User: The target is a DUF4398 domain-containing protein from unclassified Betaproteobacteria, and the binder is a nanobody.

Target sequence: MISIFRRLTFIFLISQLTTISAFGQSDIQNRAESALAEARSLNEKARIGGARWIIAEEHLLAAEELVSNQLYSDGLETANKAIHFFTLGLKQKKEPLYEHR

Starting design: DVQLVESGGGLVQAGGSLRLSCAASGFTVSDYSMYWGRQAPGKGREWVSGILIIGGIRAYASSVKGRFTISRDNAKNTLYLQMNNLKPEDTALYYCVKPKRPSFRRSTINDPNFYWGQGTQVTVSS

Predicted starting complex, target first:
Amino acid sequence: MISIFRRLTFIFLISQLTTISAFGQSDIQNRAESALAEARSLNEKARIGGARWIIAEEHLLAAEELVSNQLYSDGLETANKAIHFFTLGLKQKKEPLYEHR
Amino acid sequence: DVQLVESGGGLVQAGGSLRLSCAASGFTVSDYSMYWGRQAPGKGREWVSGILIIGGIRAYASSVKGRFTISRDNAKNTLYLQMNNLKPEDTALYYCVKPKRPSFRRSTINDPNFYWGQGTQVTVSS
């Protein structure tokens, strides 16, 4: 009875520590990697559409480096800036559609 | 030859400040993203801060963000880490770190494609 209870308590505590650690690291890492994937997709769209700004590409490259070095918080922030600048470039390109003369 | 020589470590009370220096030779510091790593007693190495080639972007581990500042002086070919509001958990051997190539697609702290200095000890007493 007591031996089984102590084994279950030990397994439960290990599971809680593993869950907390995995959840915490998975959360910020997952968000950074997801933002990076979105930035890569927008980079390809901007490249094809002739709408790619240098500053957007620079932030994507920096985000790639930060995420690969497990600096996820700043990697996420940098990837989001890349997304922002890619989006602005694509919007600006669409705005001159009335000016294709 | 690439050489990285760290200095400025020491014993300091909690809440104190230290400034680490890394004198670099054999390459130009401004041509590479540069990093600080650390290893606490009984623990693995971890990244502390980086200063990237692109945009001068500076990055920090969440545990030091807002307390540490990375910078470089290109005229002196030197990397710095200003450490403020030091805590006992900051006690570690601090390393200056250079990638072997200007950019990497994938890297980890254990990647053999980094040069690590000899390190400078920082000890924070409570």
């Amino acid at each position: 009875m007591i031996s089984i209870f102590r084994r279950l308590t030990f397994i439960f505590l290990i599971s809680q520590l593993t869950t907390i650690s995995a959840f915490g690291q998975s959360d910020i890492q997952n968000r950074a990697e997801s933002a990076l994937a979105e930035a890569r997709s927008l980079n390809e769209k901007a490249r094809i559409g002739g709408a790619r700004w240098i500053i957007a590409e620079e932030h994507l490259l920096a985000a790639e480096e930060l995420v690969s070095n497990q600096l996820y918080s700043d990697g996420l922030e940098t990837a989001n800036k890349a997304i922002h600048f890619f989006t602005l470039g694509l919007k600006q390109k669409k705005e001159p559609l009335y000016e294709h003369r | 030859d690439v050489q990285l020589v760290e200095s400025g470590g020491g014993l300091v009370q909690a809440g104190g400040s230290l400034r680490l220096s890394c004198a670099a030779s054999g390459f130009t510091v401004s041509d590479y993203s540069m990093y600080w790593g650390r290893q606490a007693p009984g623990k693995g190495r971890e990244w502390v801060s980086g200063i990237l080639i692109i945009g001068g972007i500076r990055a920090y581990a969440s545990s030091v963000k807002g307390r540490f500042t990375i910078s470089r002086d290109n005229a002196k070919n030197t990397l710095y880490l200003q450490m403020n509001n030091l805590k006992p958990e900051d006690t570690a051997l601090y390393y200056c770190v250079k990638p072997k190539r200007p950019s990497f697609r994938r890297s980890t702290i254990n990647d053999p494609n980094f040069y690590w200095g000899q390190g400078t000890q920082v000890t924070v007493s409570s």

How does this design sit on the target?

Expert: All the structures and binding outcomes here are computed, and none is measured. Numbering is sequential along each chain, with no antibody scheme.

The binder lies against a mostly helical surface. In CDR1, S33 and Y35 hydrogen-bond to target E65, and Y35 also bonds to target N69 and rests against L71. In CDR2, L52 covers target A62, E65 and L66, I54 meets target E58 and L61, and A59 sits against target L66, L71 and D74. From the framework, W47 leans on target N69, while the Y60 backbone and K65 hold target D74 by a hydrogen bond and a salt bridge. This design is the first reference.

User: True or false: L52V+A59S would favor binding relative to the reference.

Expert: False; it is predicted to disfavor binding. Binder V52 reaches the same residues as leucine. Binder S59 gains a hydrogen bond to target D74 but gives up target L66 and L71, so the new bond may not repay the lost nonpolar contact.

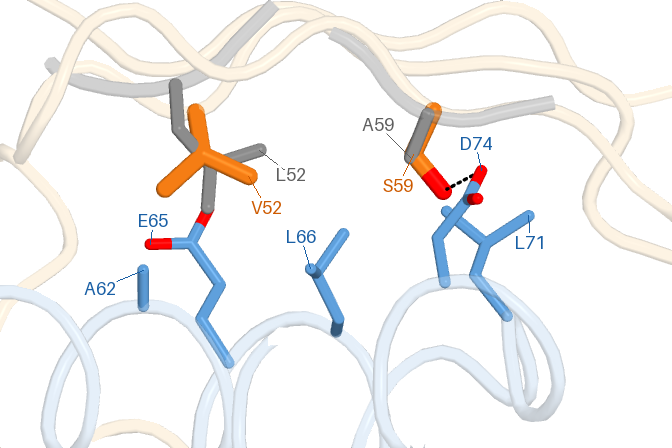
L52V+A59S near target A62, E65, L66, L71 and D74, with old side chains gray, new ones orange and target residues blue. Throughout, dashed lines are the polar contacts of just the one model drawn; the text goes by what most predictions agree on, which may be fewer bonds.

User: After S33P+I57V+S107L, how well does this binder bind?

Expert: Probably far less well, and no reliable complex is predicted. In the reference, binder I57 and S107 only graze the target, whereas S33 bonds to target E65. Proline lacks that hydroxyl and constrains the backbone, making it a plausible but unproven cause.

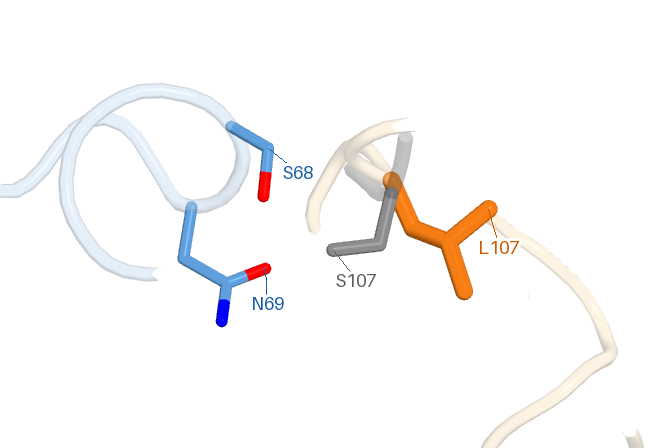
S107L laid onto the reference pose, beside target S68 and N69.

User: Is binding lost or gained with L52F+R105H?

Expert: Predicted binding declines sharply, leaving the binder's placement uncertain. Binder L52 fits against target A62, E65 and L66, where a rigid aromatic ring may be too bulky. Binder R105 only brushes target S68, though its mutation could contribute.

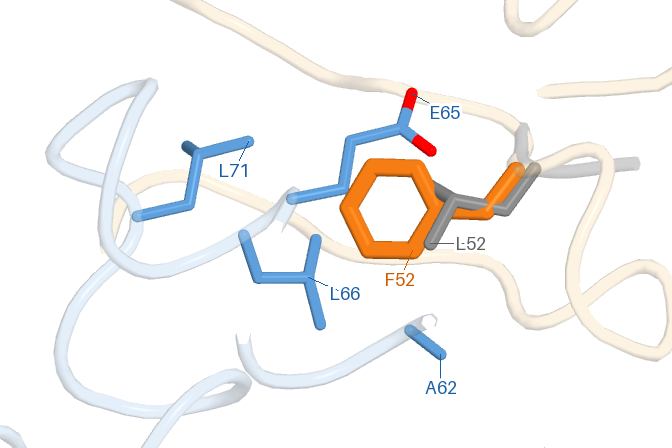
L52F laid onto the reference pose, among target A62, E65, L66 and L71.

User: What does R58K+S107M+F114Y do to binding?

Expert: Nothing notable; modelled binding holds steady, and the reference stays. Binder positions 58 and 107 remain at the fringe. The new hydroxyl of binder Y114 bonds to target N69, and binder F104 settles against target E65, yet these additions bring no evident benefit.

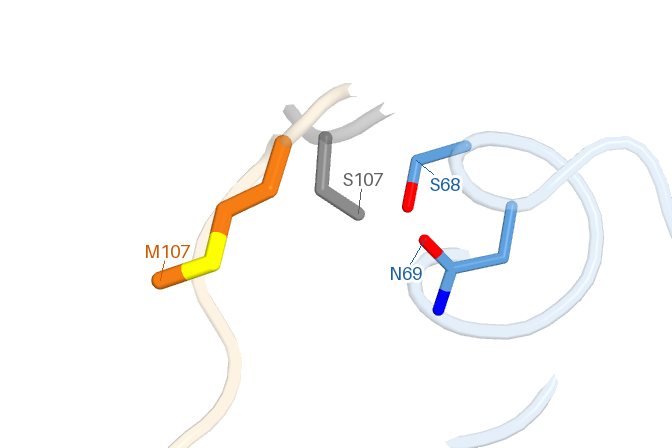
S107M beside target S68 and N69.

User: Would the binder bind better or worse after Y35W+I54F+R106K?

Expert: Much worse, by the prediction, which finds no convincing arrangement. Binder Y35 bonds to target E65 and N69, and binder I54 lies against target E58 and L61. Larger rings could crowd either site, and tryptophan also lacks the hydroxyl. Binder R106 is peripheral in the reference.

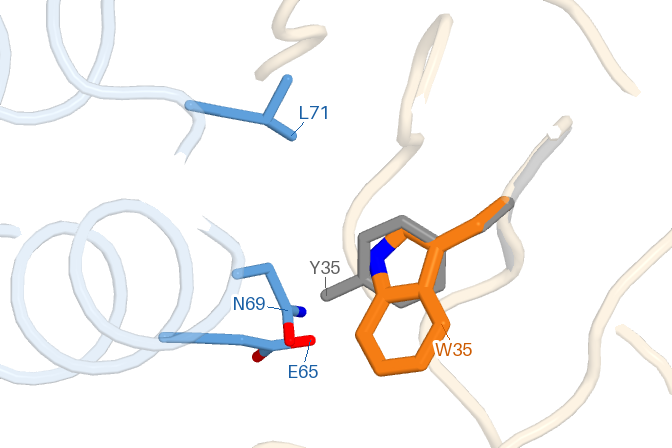
Y35W laid onto the reference pose, near target E65, N69 and L71.

User: Compare Y35L+R106K with the reference: which binds more tightly?

Expert: Neither; they look equivalent in the prediction, so the reference stands. Binder L35 loses the tyrosine's hydrogen bonds and only skims target N69. Meanwhile binder S103 bonds to target E65 and binder F104 meets target N69, so CDR3 may compensate. R106K is tolerated here, which points to the larger rings in the previous design.

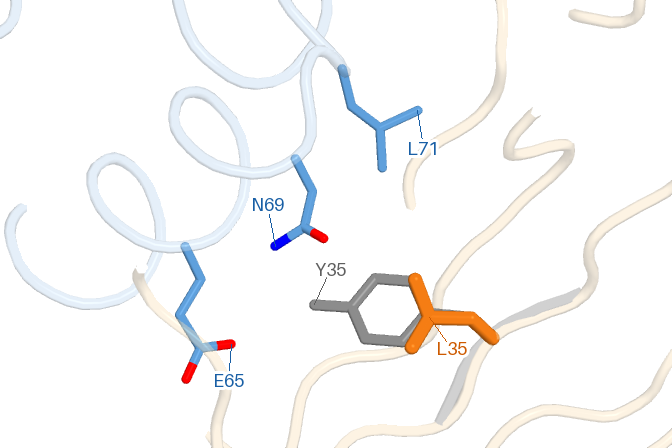
Y35L near target E65, N69 and L71.

User: True or false: D31S+F104G would favor binding.

Expert: True, with a large predicted gain, and this design becomes the reference. Binder F104 has no lasting target contact, but G104 hydrogen-bonds through its backbone to target E65 and N69. Binder R105 now lies against target E65, and the binder R106 backbone bonds to target S68. Glycine plausibly lets CDR3 draw closer to the helix. Binder position 31 stays off the interface, though its effect is not separated.

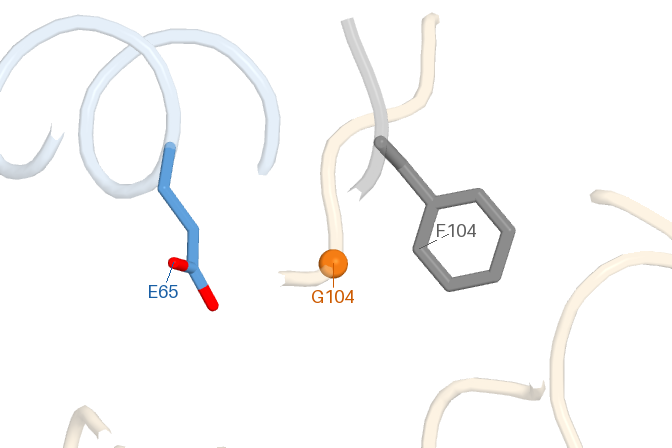
F104G beside target E65.

User: After G50S+I57L, how well does the binder bind?

Expert: Probably far less well; the modelled complex becomes unreliable. Binder G50 lies just within reach of target L71, and binder I57 grazes target A62, L66 and T78. There may be little room for an added side chain or different branching, but such light contacts do not settle the cause.

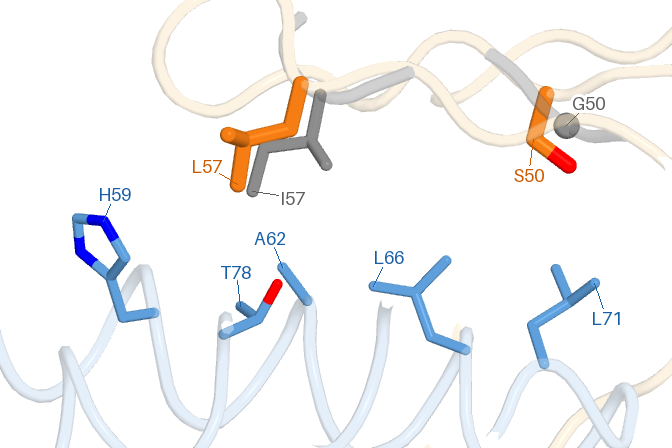
G50S+I57L with target H59, A62, L66, L71 and T78.

User: Is binding lost or gained with R58T+G104F+S107A?

Expert: Computed binding falls steeply. With phenylalanine back at binder position 104, its backbone bonds to target E65 and N69 disappear. Binder R106 also loses its bond to target S68, and binder I54 its contact with target A62. The other mutated positions hardly engage the target, which supports a role for the glycine.

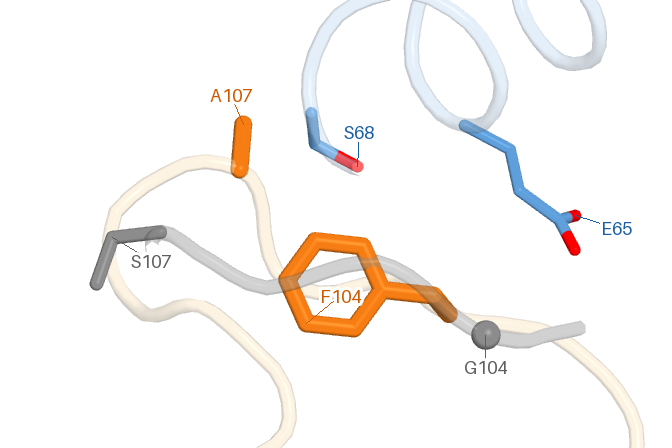
G104F+S107A near target E65 and S68.

User: What does Y35R+S103T+R105Q do to binding?

Expert: It greatly weakens predicted binding, with no dependable placement. In the reference, binder Y35 bonds to target E65 and N69, and binder S103 to E65. Binder R105 lies along target E64, E65 and S68, forming a salt bridge with E64 that neutral glutamine cannot keep. Any of these mutations could be responsible.

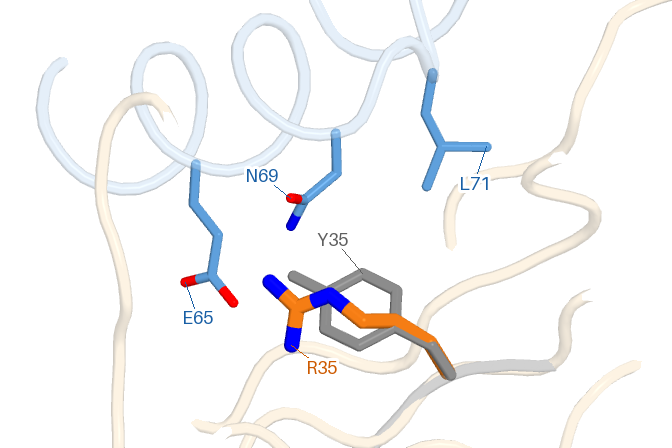
Y35R laid onto the reference pose, near target E65, N69 and L71.

User: Would binding be better or worse after A59Y+R105N?

Expert: Far worse is the prediction, and the binding geometry is unresolved. The methyl group of binder A59 nestles against target L66, L71 and D74, where tyrosine may not fit. Asparagine also lacks the reach and charge that binder R105 offers target E64.

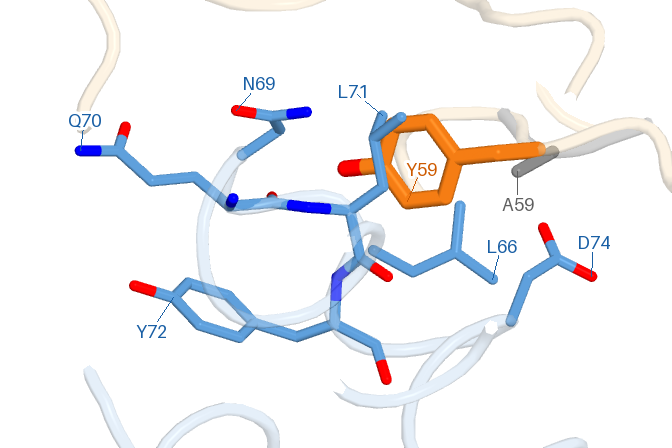
A59Y laid onto the reference pose, with target L66, N69, Q70, L71, Y72 and D74.

User: Which binds more tightly, Y35H+G50F+R58A or the reference?

Expert: The reference, by a wide computed margin; the mutant has no trustworthy pose. Phenylalanine at binder position 50 adds bulk near target L71, and histidine may not reproduce the bonds from binder Y35 to target E65 and N69. Both designs replacing G50 fare badly, suggesting tight space, though neither isolates it.

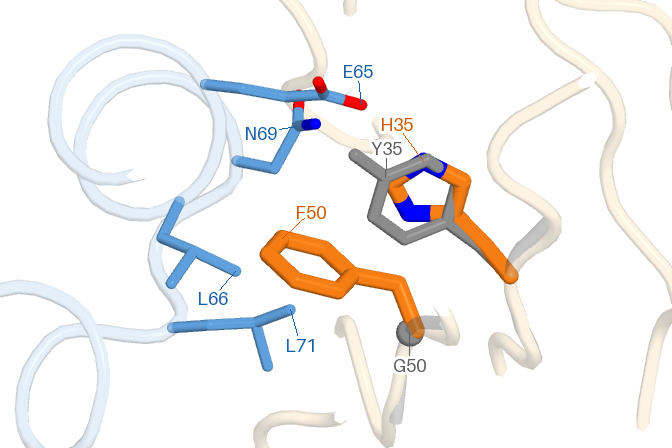
Y35H+G50F laid onto the reference pose, near target E65, L66, N69 and L71.

User: True or false: I53R+G55L+D111S would favor binding.

Expert: True; predicted binding improves, and this design becomes the reference. Binder L55 rests against target E58 and H59, where glycine makes no stable contact. Leucine plausibly covers the nonpolar parts of those polar side chains. Binder positions 53 and 111 stay off the interface. The gain comes although binder G104 loses its bond to target N69, and binder R105 its salt bridge to target E64.

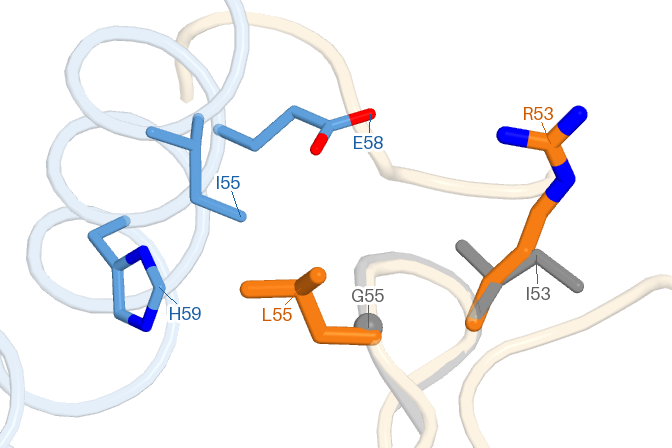
I53R+G55L with target I55, E58 and H59.

User: After I54L+F114H, how well does the binder bind?

Expert: Probably much less well, according to the model. Binder L54 still meets target E58 and L61. Binder position 114 loses its faint contact with target N69, and binder Y35 no longer presses on target E65, while the binder R105 backbone gains a bond to target S68. These modest shifts do not readily explain so large a drop.

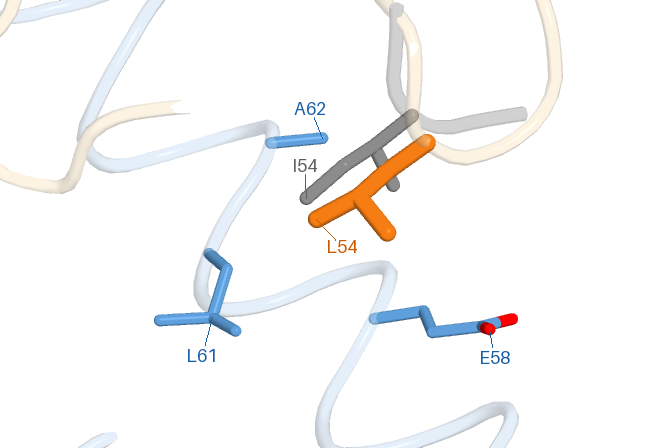
I54L beside target E58, L61 and A62.

User: Is binding lost or gained with L55G+R101G?

Expert: Predicted binding declines. Glycine at binder position 55 gives up target E58 and H59, while position 101 has no regular contact either way. Binder W47 and G104 gain hydrogen bonds to target N69, apparently too little to compensate.

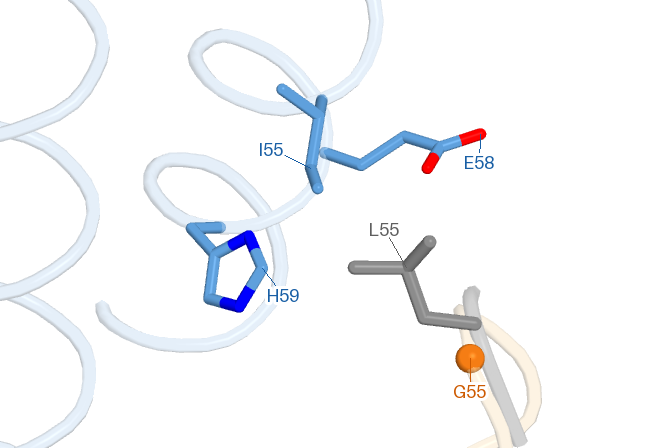
L55G near target I55, E58 and H59.

User: What does S33K+L55I do to binding?

Expert: It severely weakens modelled binding, and no clear pose emerges. Lysine might seem to suit target E65, but binder S33 already bonds to it at short range, so a long side chain may not fit. Isoleucine at binder position 55 branches nearer the backbone and could also disturb contact with target E58 and H59.

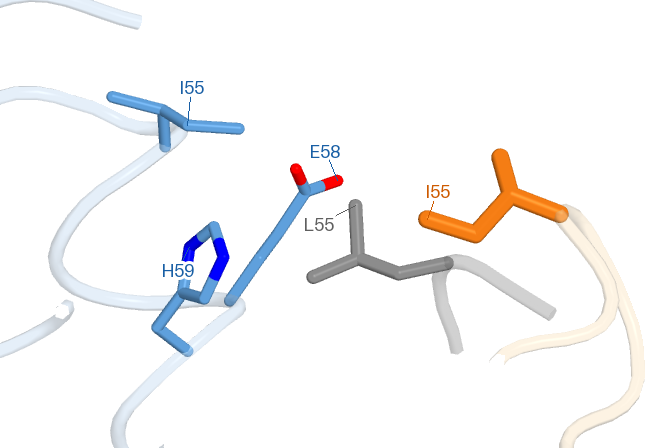
Binder L55I laid onto the reference pose, near target I55, E58 and H59.

User: Would the binder bind better or worse after A59D+G104A?

Expert: Much worse, apparently, with no credible complex predicted. Aspartate at binder position 59 would put a negative charge beside target D74 and the nonpolar L71. Binder G104 only skims target E65 in this reference, but even a methyl group might alter the loop's shape.

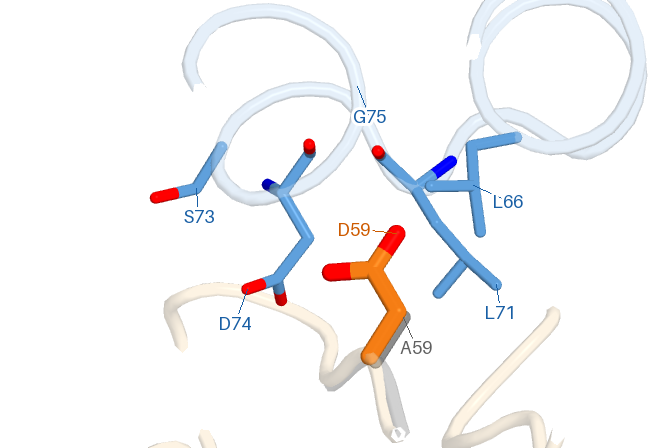
A59D laid onto the reference pose, with target L66, L71, S73, D74 and G75.

User: Compare R53P+L55A+R101E with the reference: which binds more tightly?

Expert: The reference is expected to bind far more tightly. Binder A55 falls short of target E58 and H59, the pose shifts, and binder I54 loses target L61. Binder positions 53 and 101 have no persistent contacts, though proline's rigidity or a new negative charge facing an acidic site could act indirectly.

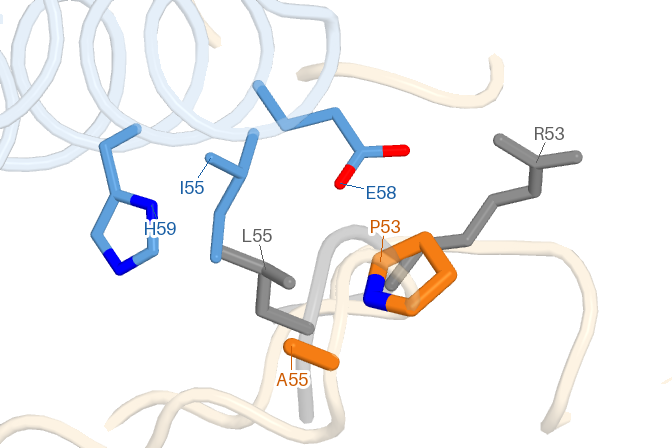
R53P+L55A with target I55, E58 and H59.

User: True or false: L55G+I109L would favor binding.

Expert: False; it is predicted to disfavor binding strongly. Binder position 55 again loses target E58 and H59, while position 109 remains off the interface. This fits a useful role for L55, but the contacts do not explain why the drop exceeds that of L55G+R101G.

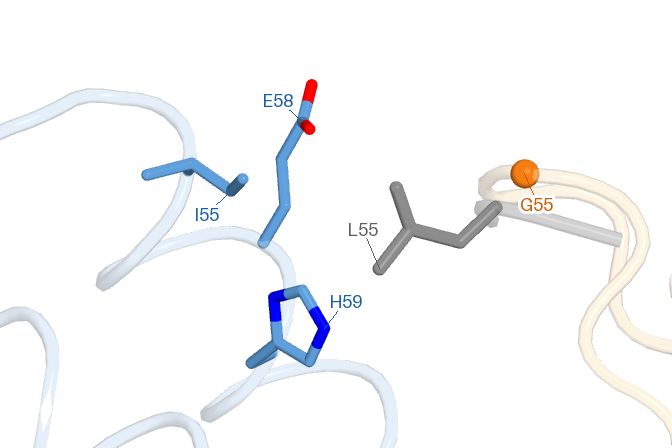
L55G beside target I55, E58 and H59.

User: Which design is best overall?

Expert: The one carrying D31S+I53R+G55L+F104G+D111S, which is predicted to bind far better than the start and has a confidently modelled interface.

Final design: DVQLVESGGGLVQAGGSLRLSCAASGFTVSSYSMYWGRQAPGKGREWVSGILRILGIRAYASSVKGRFTISRDNAKNTLYLQMNNLKPEDTALYYCVKPKRPSGRRSTINSPNFYWGQGTQVTVSS

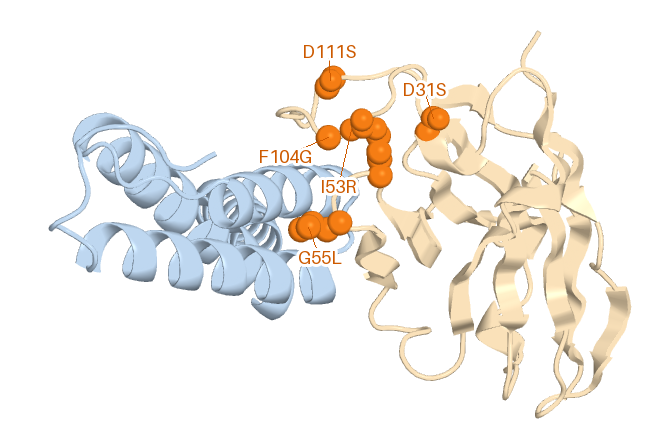
The whole final complex, with the target pale blue, the binder pale orange and side chains that differ from the start as orange spheres.

User: What does this target want from a binder?

Expert: The predictions favor aliphatic side chains along the helix: binder L52 against target A62, E65 and L66, binder I54 against target E58 and L61, and binder L55 against target E58 and H59. Small binder A59 suits the spot beside target L71 and D74, with binder W47 covering target N69 and L71.

The favored design also keeps its polar anchors. Binder S33 and Y35 bond to target E65, Y35 also bonds to target N69, and the binder's Y60 backbone and K65 hold target D74. Leucine can stand in for Y35 in the starting background, without a gain. Glycine is favored at binder position 104, probably because it lets CDR3 approach the target.

The predictions disfavor designs with larger rings at binder positions 35, 52 or 54, a side chain at 50, proline or lysine at 33, a polar or bulky residue at 59, or a shortened side chain at 55. Even designs swapping leucine and isoleucine in CDR2 fare poorly. Since the mutations come in groups, these preferences are inferences, but they suggest that close fit matters more here than an extra hydrogen bond.